Supplementary Note: Sequence replacements in an antibody Fv modelled against Clostridium RnfG

Target, Clostridium RnfG: MKLRVIAATLLAATLLVGCGSKASGEKLTGKAEGFGGEVTVEVTVDGDKITDVKAVGDSETDGIGSKAIEELPGKIVEANSADVEVVSGATVTSTAIIDAVKSALESK
Starting antibody Fv, VH then VL: VH: EVQLQQSGTVLARPGASVKMSCEASGYTFTDYLMHWLKKRPGQGLEWIGTIFPRSGSTSYNQRFKGKAKLTAVTSTSTAYMELSSLTNEDSAVYYCTRPLEPRGLDGVLAYWGQGTTLTVSS VL: DIQMTQTTSSLSASLGDRVTISCRASQDIDDYLTWYQQKPDGTVKLLIYYADNLESGVPSRFSGSGSGTDYSLTISNLEQEDVANYFCQQSNKQPYTFGGGTKLEIK

The target is the predicted RnfG subunit of a Clostridium NADH:ubiquinone oxidoreductase, and the sequence shown may be one domain of it. The binder is an antibody Fv; H: marks its heavy chain and L: its light chain, and residues without a prefix belong to the target. Numbering runs sequentially along each chain. Every structure described here is a computer model, and every effect on binding is calculated from such models, not measured.

The modelled site combines a strand residue (E33), loops (including G34, F35, T61, I64, E85, V86, S88 and G89) and helical residues (including T91, V92, T95 and D99). It offers greasy patches at F35, V86 and V92, threonines that can hydrogen bond, and acidic groups at E33, D62, E85 and D99.

In the starting model, H:L33 packs against T91 and V92, and H:F52 against F35 and V92. H:R54 and H:S55 lie over E33, while H:S57 hydrogen bonds to D99. In CDR-H3, H:P102 covers F35, H:R103 forms a salt bridge with D62, the backbone of H:G104 pairs with that of G89, and H:D106 hydrogen bonds to T91. The light chain contributes L:S91 at S88, L:K93 at E85 and L:Q94 at V86. This sequence is the first parent sequence.

Candidate 1 carries the replacement H:E101→L in CDR-H3. It is expected to hurt binding badly, so the parent sequence stands. Neither the glutamate nor the leucine has a steady contact with the target, and L:N92 even gains a hydrogen bond to S88. The contacts do not explain the predicted loss.

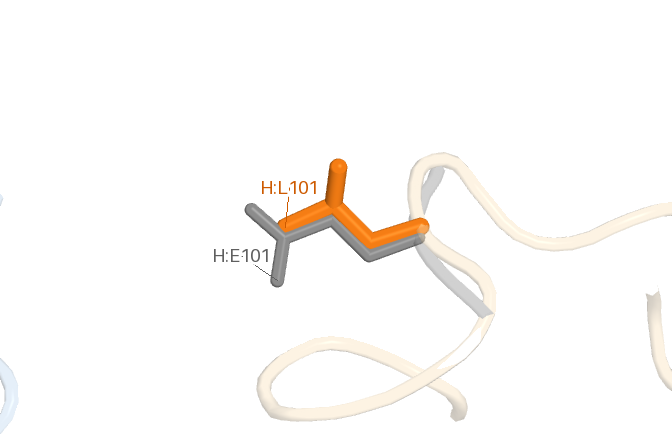
Close-up of H:E101→L, with the old side chain gray and the new one orange, the old binder laid onto the new pose; no target residue (blue elsewhere) is close enough to be drawn. Throughout, dashed lines are the polar contacts of just the one model drawn; the discussion ignores those that don't recur across predictions.

Candidate 2 carries H:S57→D in CDR-H2. The replacement is expected to hurt badly, and the parent sequence is kept. The parent's serine hydrogen bonds to D99; with aspartate, the modelling finds no placement it can trust. A likely reason is repulsion between two negative charges, the new one and D99.

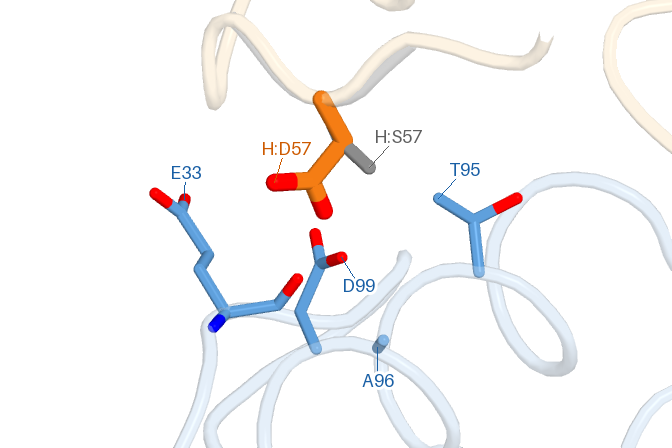
Close-up of H:S57→D, the variant laid onto the earlier design's pose, with target residues E33, T95, A96 and D99.

Candidate 3 brings L:Q94→R in CDR-L3. Binding is expected to suffer badly, and the parent sequence remains. The glutamine rests against V86, whereas the arginine variant has no reliable modelled pose. Perhaps a longer, charged side chain suits the greasy surface of V86 less well.

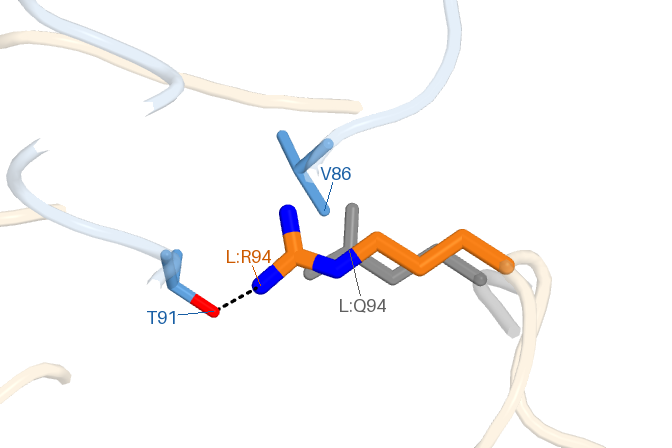
Close-up of L:Q94→R, with target residues V86 and T91.

Candidate 4 has H:F52→L in CDR-H2. This, too, is expected to hurt badly; the parent sequence does not change. The phenylalanine sits between F35 and V92, and with leucine the model loses any dependable placement. Leucine is still greasy, so the missing aromatic ring probably matters.

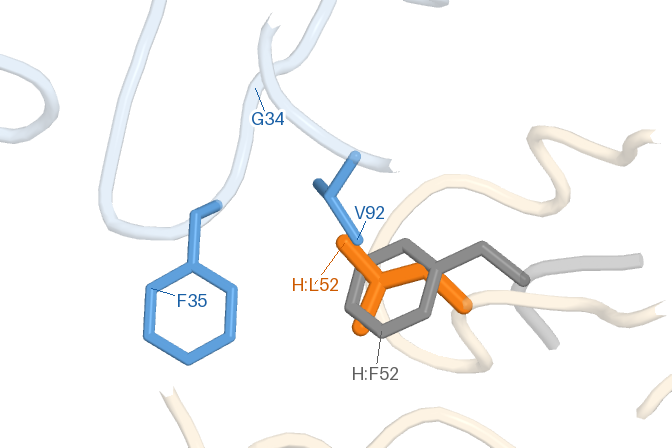
Close-up of H:F52→L, with target residues G34, F35 and V92.

Candidate 5 places H:G104→E in CDR-H3. A large loss is expected, and the parent sequence is retained. The glycine's backbone pairs with the backbone of G89; the glutamate instead packs against I64, and that pairing is gone. H:R103 gains a hydrogen bond to the backbone of E60, which evidently does not compensate in the prediction. The bulk of the new side chain may keep the loop from lying close to G89.

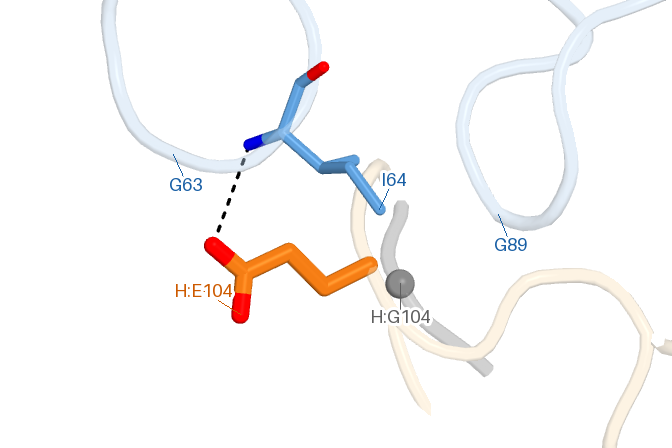
Close-up of H:G104→E, with target residues G63, I64 and G89.

Candidate 6 introduces H:S55→R in CDR-H2. It is expected to hurt, plainly though less severely than the candidates above, and is not carried forward. The serine packs on E33. The arginine covers A32 and E33, hydrogen bonds to the backbone of E33 and forms a salt bridge with D99, but H:S57 loses its own hydrogen bond to D99. The larger side chain may crowd out that neighbor.

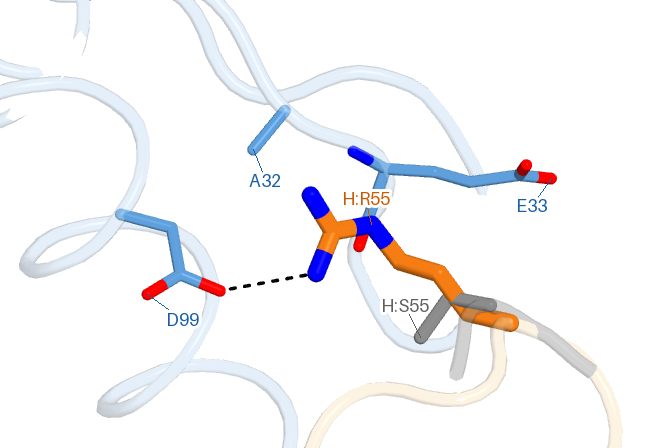
Close-up of H:S55→R, with target residues A32, E33 and D99.

Candidate 7 carries L:Y32→N in CDR-L1. The replacement is expected to help, and it becomes part of the new parent sequence. Both the tyrosine and the asparagine only graze S88, so the listed contacts give no clear reason for the predicted gain.

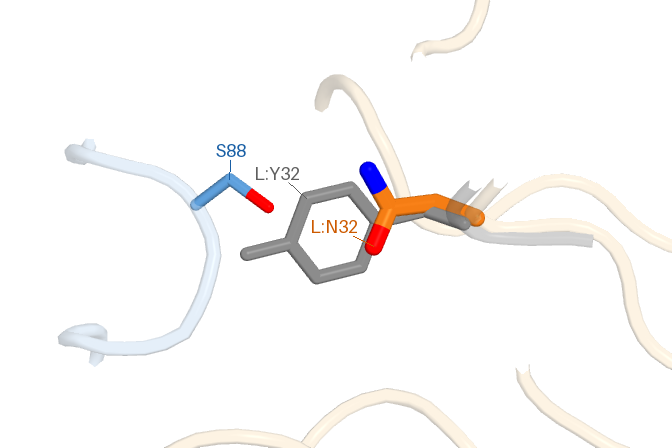
Close-up of L:Y32→N, with target residue S88.

Candidate 8, built on that new parent, has H:D106→L in CDR-H3. It is expected to hurt badly, and the parent sequence holds. The aspartate packs on G89 and hydrogen bonds to both the side chain and the backbone of T91. With leucine, no trustworthy pose emerges. Leucine's side chain cannot form hydrogen bonds, which is a plausible cause.

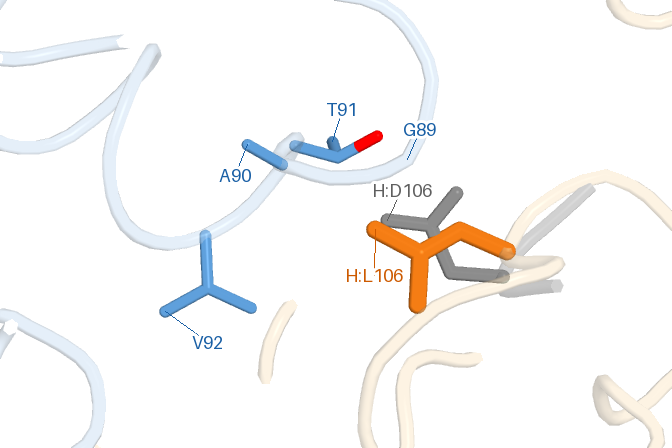
Close-up of H:D106→L, the variant laid onto the earlier design's pose, with target residues G89, A90, T91 and V92.

Candidate 9 brings H:S55→P in CDR-H2. A plain loss is expected, so the parent sequence continues. Proline still packs on E33, and H:R54 gains a salt bridge with E33, yet H:S57 loses its hydrogen bonds to T95 and D99. Proline's stiff ring may shift the loop enough to pull H:S57 away.

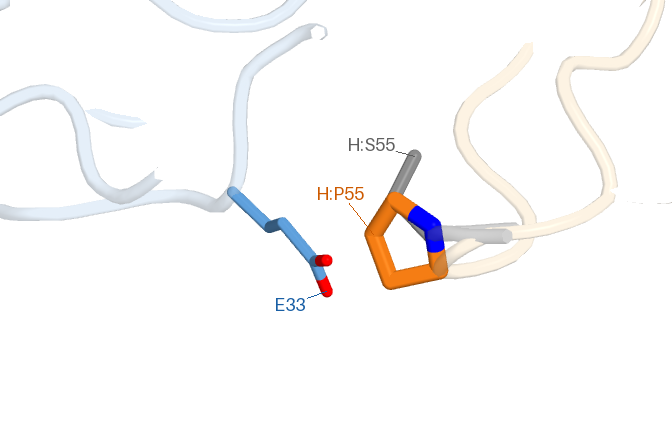
Close-up of H:S55→P, the old binder laid onto the new pose, with target residue E33.

Candidate 10 has H:G104→A in CDR-H3. Although it adds only a methyl group, it is expected to hurt badly, and the parent sequence is unchanged. The backbone pairing with G89 disappears and the alanine merely brushes I64. H:S57 also drops its hydrogen bond to T95, while the backbone of L:N92 gains one to S88. Even a small side chain seems too much here.

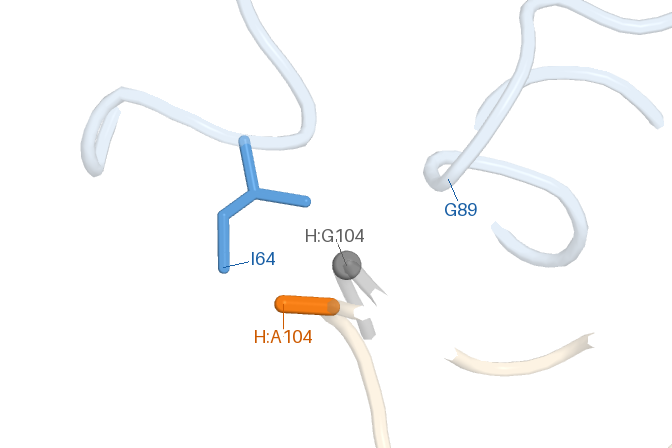
Close-up of H:G104→A, with target residues I64 and G89.

Candidate 11 carries H:S59→E in CDR-H2. Binding is expected to be badly hurt, and the parent sequence stays. The serine makes only light contact with V86 and T95; the glutamate variant yields no confident placement. A larger, charged group probably fits poorly beside V86.

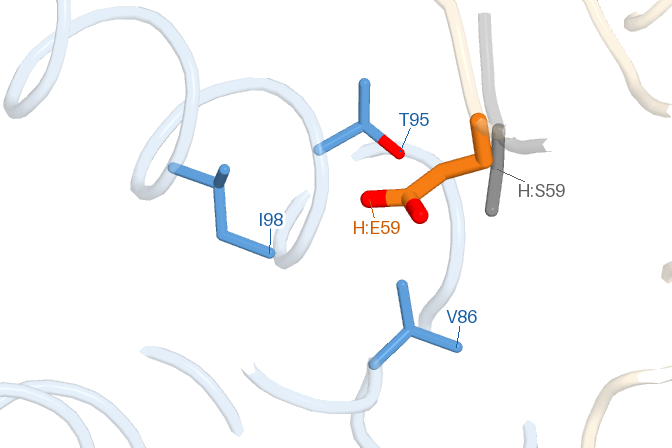
Close-up of H:S59→E, with target residues V86, T95 and I98.

Candidate 12 places H:R103→E in CDR-H3. It is expected to help greatly, and the replacement joins the parent sequence. The arginine packs on F35, D62 and I64 and forms a salt bridge with D62. The glutamate keeps F35 and I64, gives up D62 and hydrogen bonds to T61. That new bond may contribute, but losing a salt bridge would ordinarily suggest the opposite outcome, so the size of the predicted gain remains unexplained.

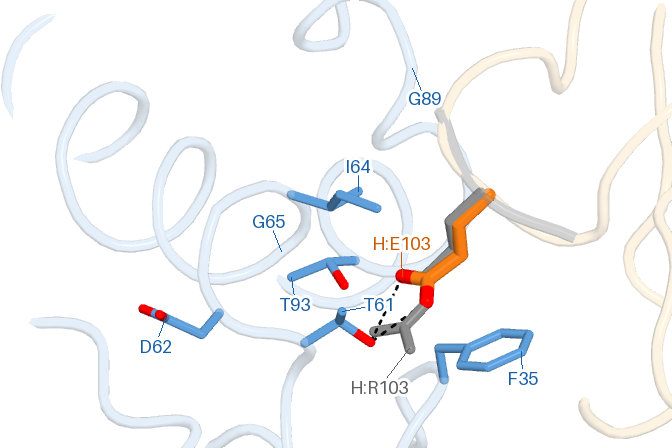
Close-up of H:R103→E, with target residues F35, T61, D62, I64, G65, G89 and T93.

Candidate 13 tests H:F52→Y in CDR-H2 on the updated parent. It is expected to make little difference and is not carried forward. Phenylalanine packs on F35 and V92; tyrosine keeps V92 but not F35. Retaining an aromatic ring may be what preserves the predicted binding.

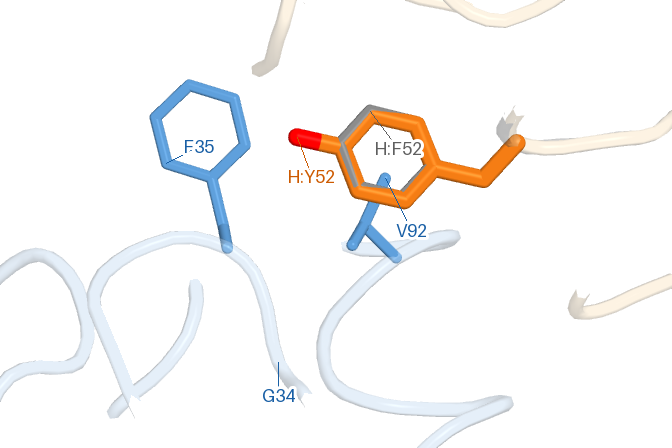
Close-up of H:F52→Y, the old binder laid onto the new pose, with target residues G34, F35 and V92.

Candidate 14 has H:D31→F in CDR-H1. The expected effect is close to nil, and the parent sequence is kept. The aspartate scarcely meets F35, while the phenylalanine packs on it. H:R54 also gains a salt bridge with E33 and a hydrogen bond to the backbone of G34. Why these added contacts bring no predicted benefit is not clear from the model.

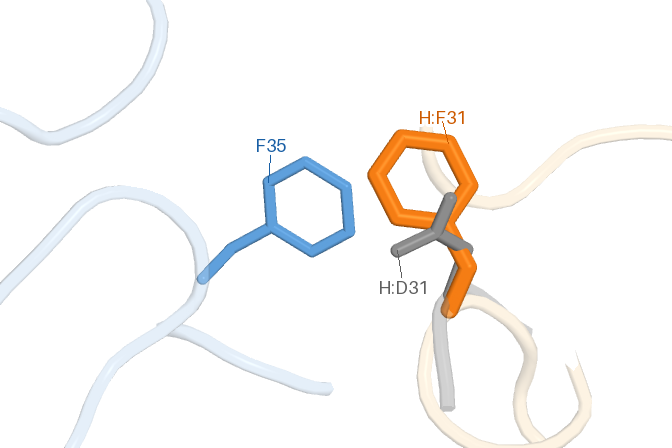
Close-up of H:D31→F, with target residue F35.

Candidate 15 introduces H:T50→V in CDR-H2. Binding is expected to be about the same, and the parent sequence remains. Threonine and valine are similar in size, and each makes only slight contact with T91, which fits the flat prediction.

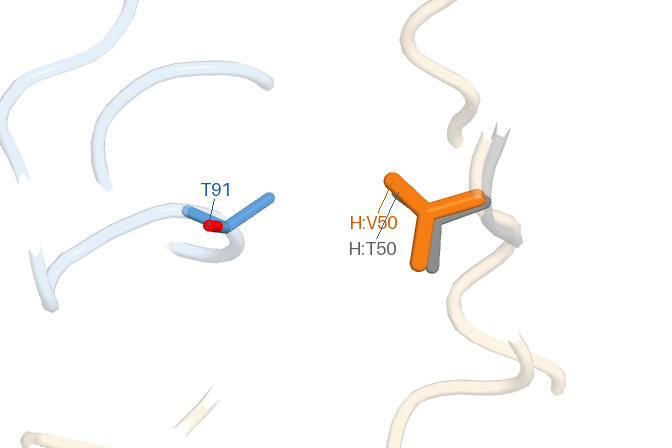
Close-up of H:T50→V, with target residue T91.

Candidate 16 carries H:P102→R in CDR-H3. It is expected neither to help nor to hurt noticeably, and the parent sequence stands. Proline and arginine both pack on F35, so the contact that matters here is probably preserved despite the added charge.

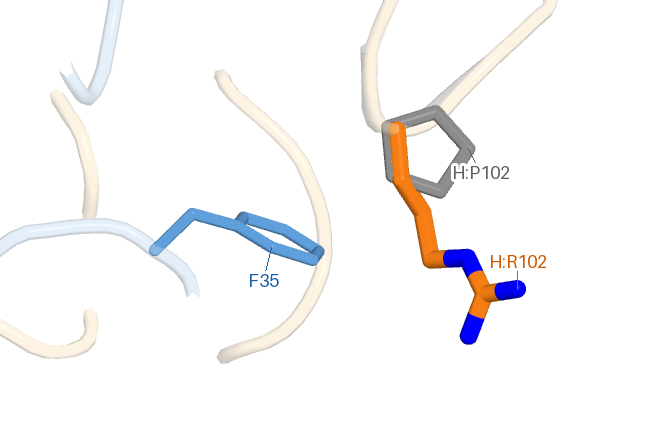
Close-up of H:P102→R, with target residue F35.

Candidate 17 brings H:D106→S in CDR-H3. The replacement is expected to hurt badly, and the parent sequence is retained. The aspartate's packing on G89 and its hydrogen bonds to T91 are lost, leaving the serine just touching T91. Serine is polar but shorter and uncharged, so it may not reach as the aspartate does.

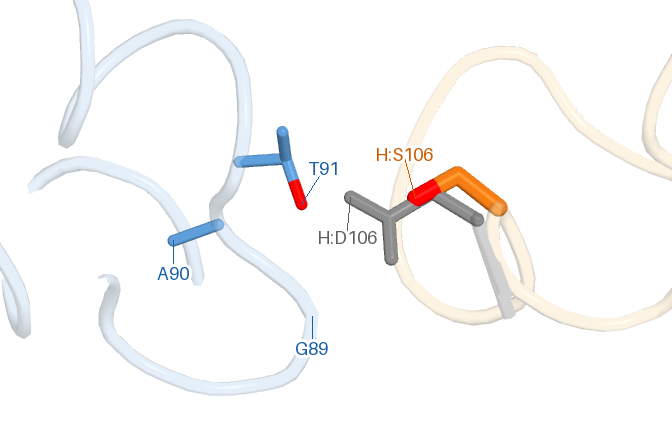
Close-up of H:D106→S, with target residues G89, A90 and T91.

The overall best is the starting Fv with two replacements, L:Y32→N and H:R103→E. It is expected to bind far better than the start, and its modelled interface is confident.

Final antibody Fv, VH then VL: VH: EVQLQQSGTVLARPGASVKMSCEASGYTFTDYLMHWLKKRPGQGLEWIGTIFPRSGSTSYNQRFKGKAKLTAVTSTSTAYMELSSLTNEDSAVYYCTRPLEPEGLDGVLAYWGQGTTLTVSS VL: DIQMTQTTSSLSASLGDRVTISCRASQDIDDNLTWYQQKPDGTVKLLIYYADNLESGVPSRFSGSGSGTDYSLTISNLEQEDVANYFCQQSNKQPYTFGGGTKLEIK

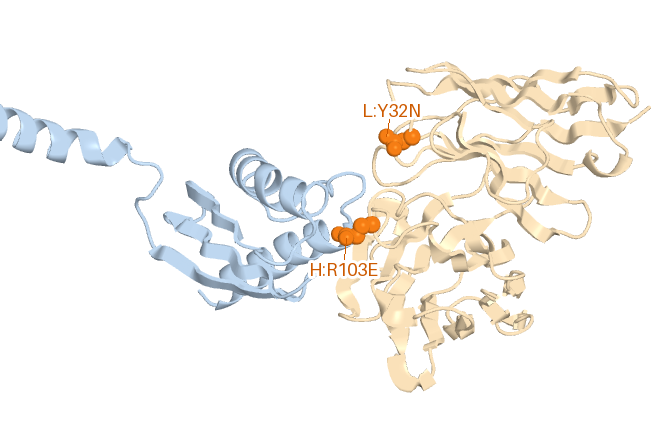
The whole final complex, target pale blue and binder pale orange, with the side chains that differ from the start as orange spheres.

For this target, the predictions favor a binder whose heavy chain carries most of the interface. H:G104 should stay glycine, since both alanine and glutamate lose the pairing with G89. H:D106 should stay aspartate to hold T91; a greasy or shorter polar substitute is predicted to fail. H:52 calls for an aromatic side chain against V92, with phenylalanine and tyrosine about equal and leucine poor. At H:55 and H:57, small serines are favored: arginine or proline at H:55 costs contacts made by H:S57, and an acid at H:57 faces D99.

Acidic residues are not ruled out everywhere, because glutamate is strongly preferred to arginine at H:103, near T61. At H:59, however, serine is favored over glutamate, and at L:94 glutamine over arginine beside V86. Asparagine at L:32 and glutamate at H:101 are also preferred, for reasons the contacts do not show. H:31, H:50 and H:102 appear tolerant of the replacements tried. H:L33, H:R54, L:S91 and L:K93 make sensible modelled contacts with T91 and V92, E33, S88 and E85 respectively, but no replacement tests them. The main things to avoid are bulk at H:104, lost hydrogen bonding at H:106 and new negative charge beside D99.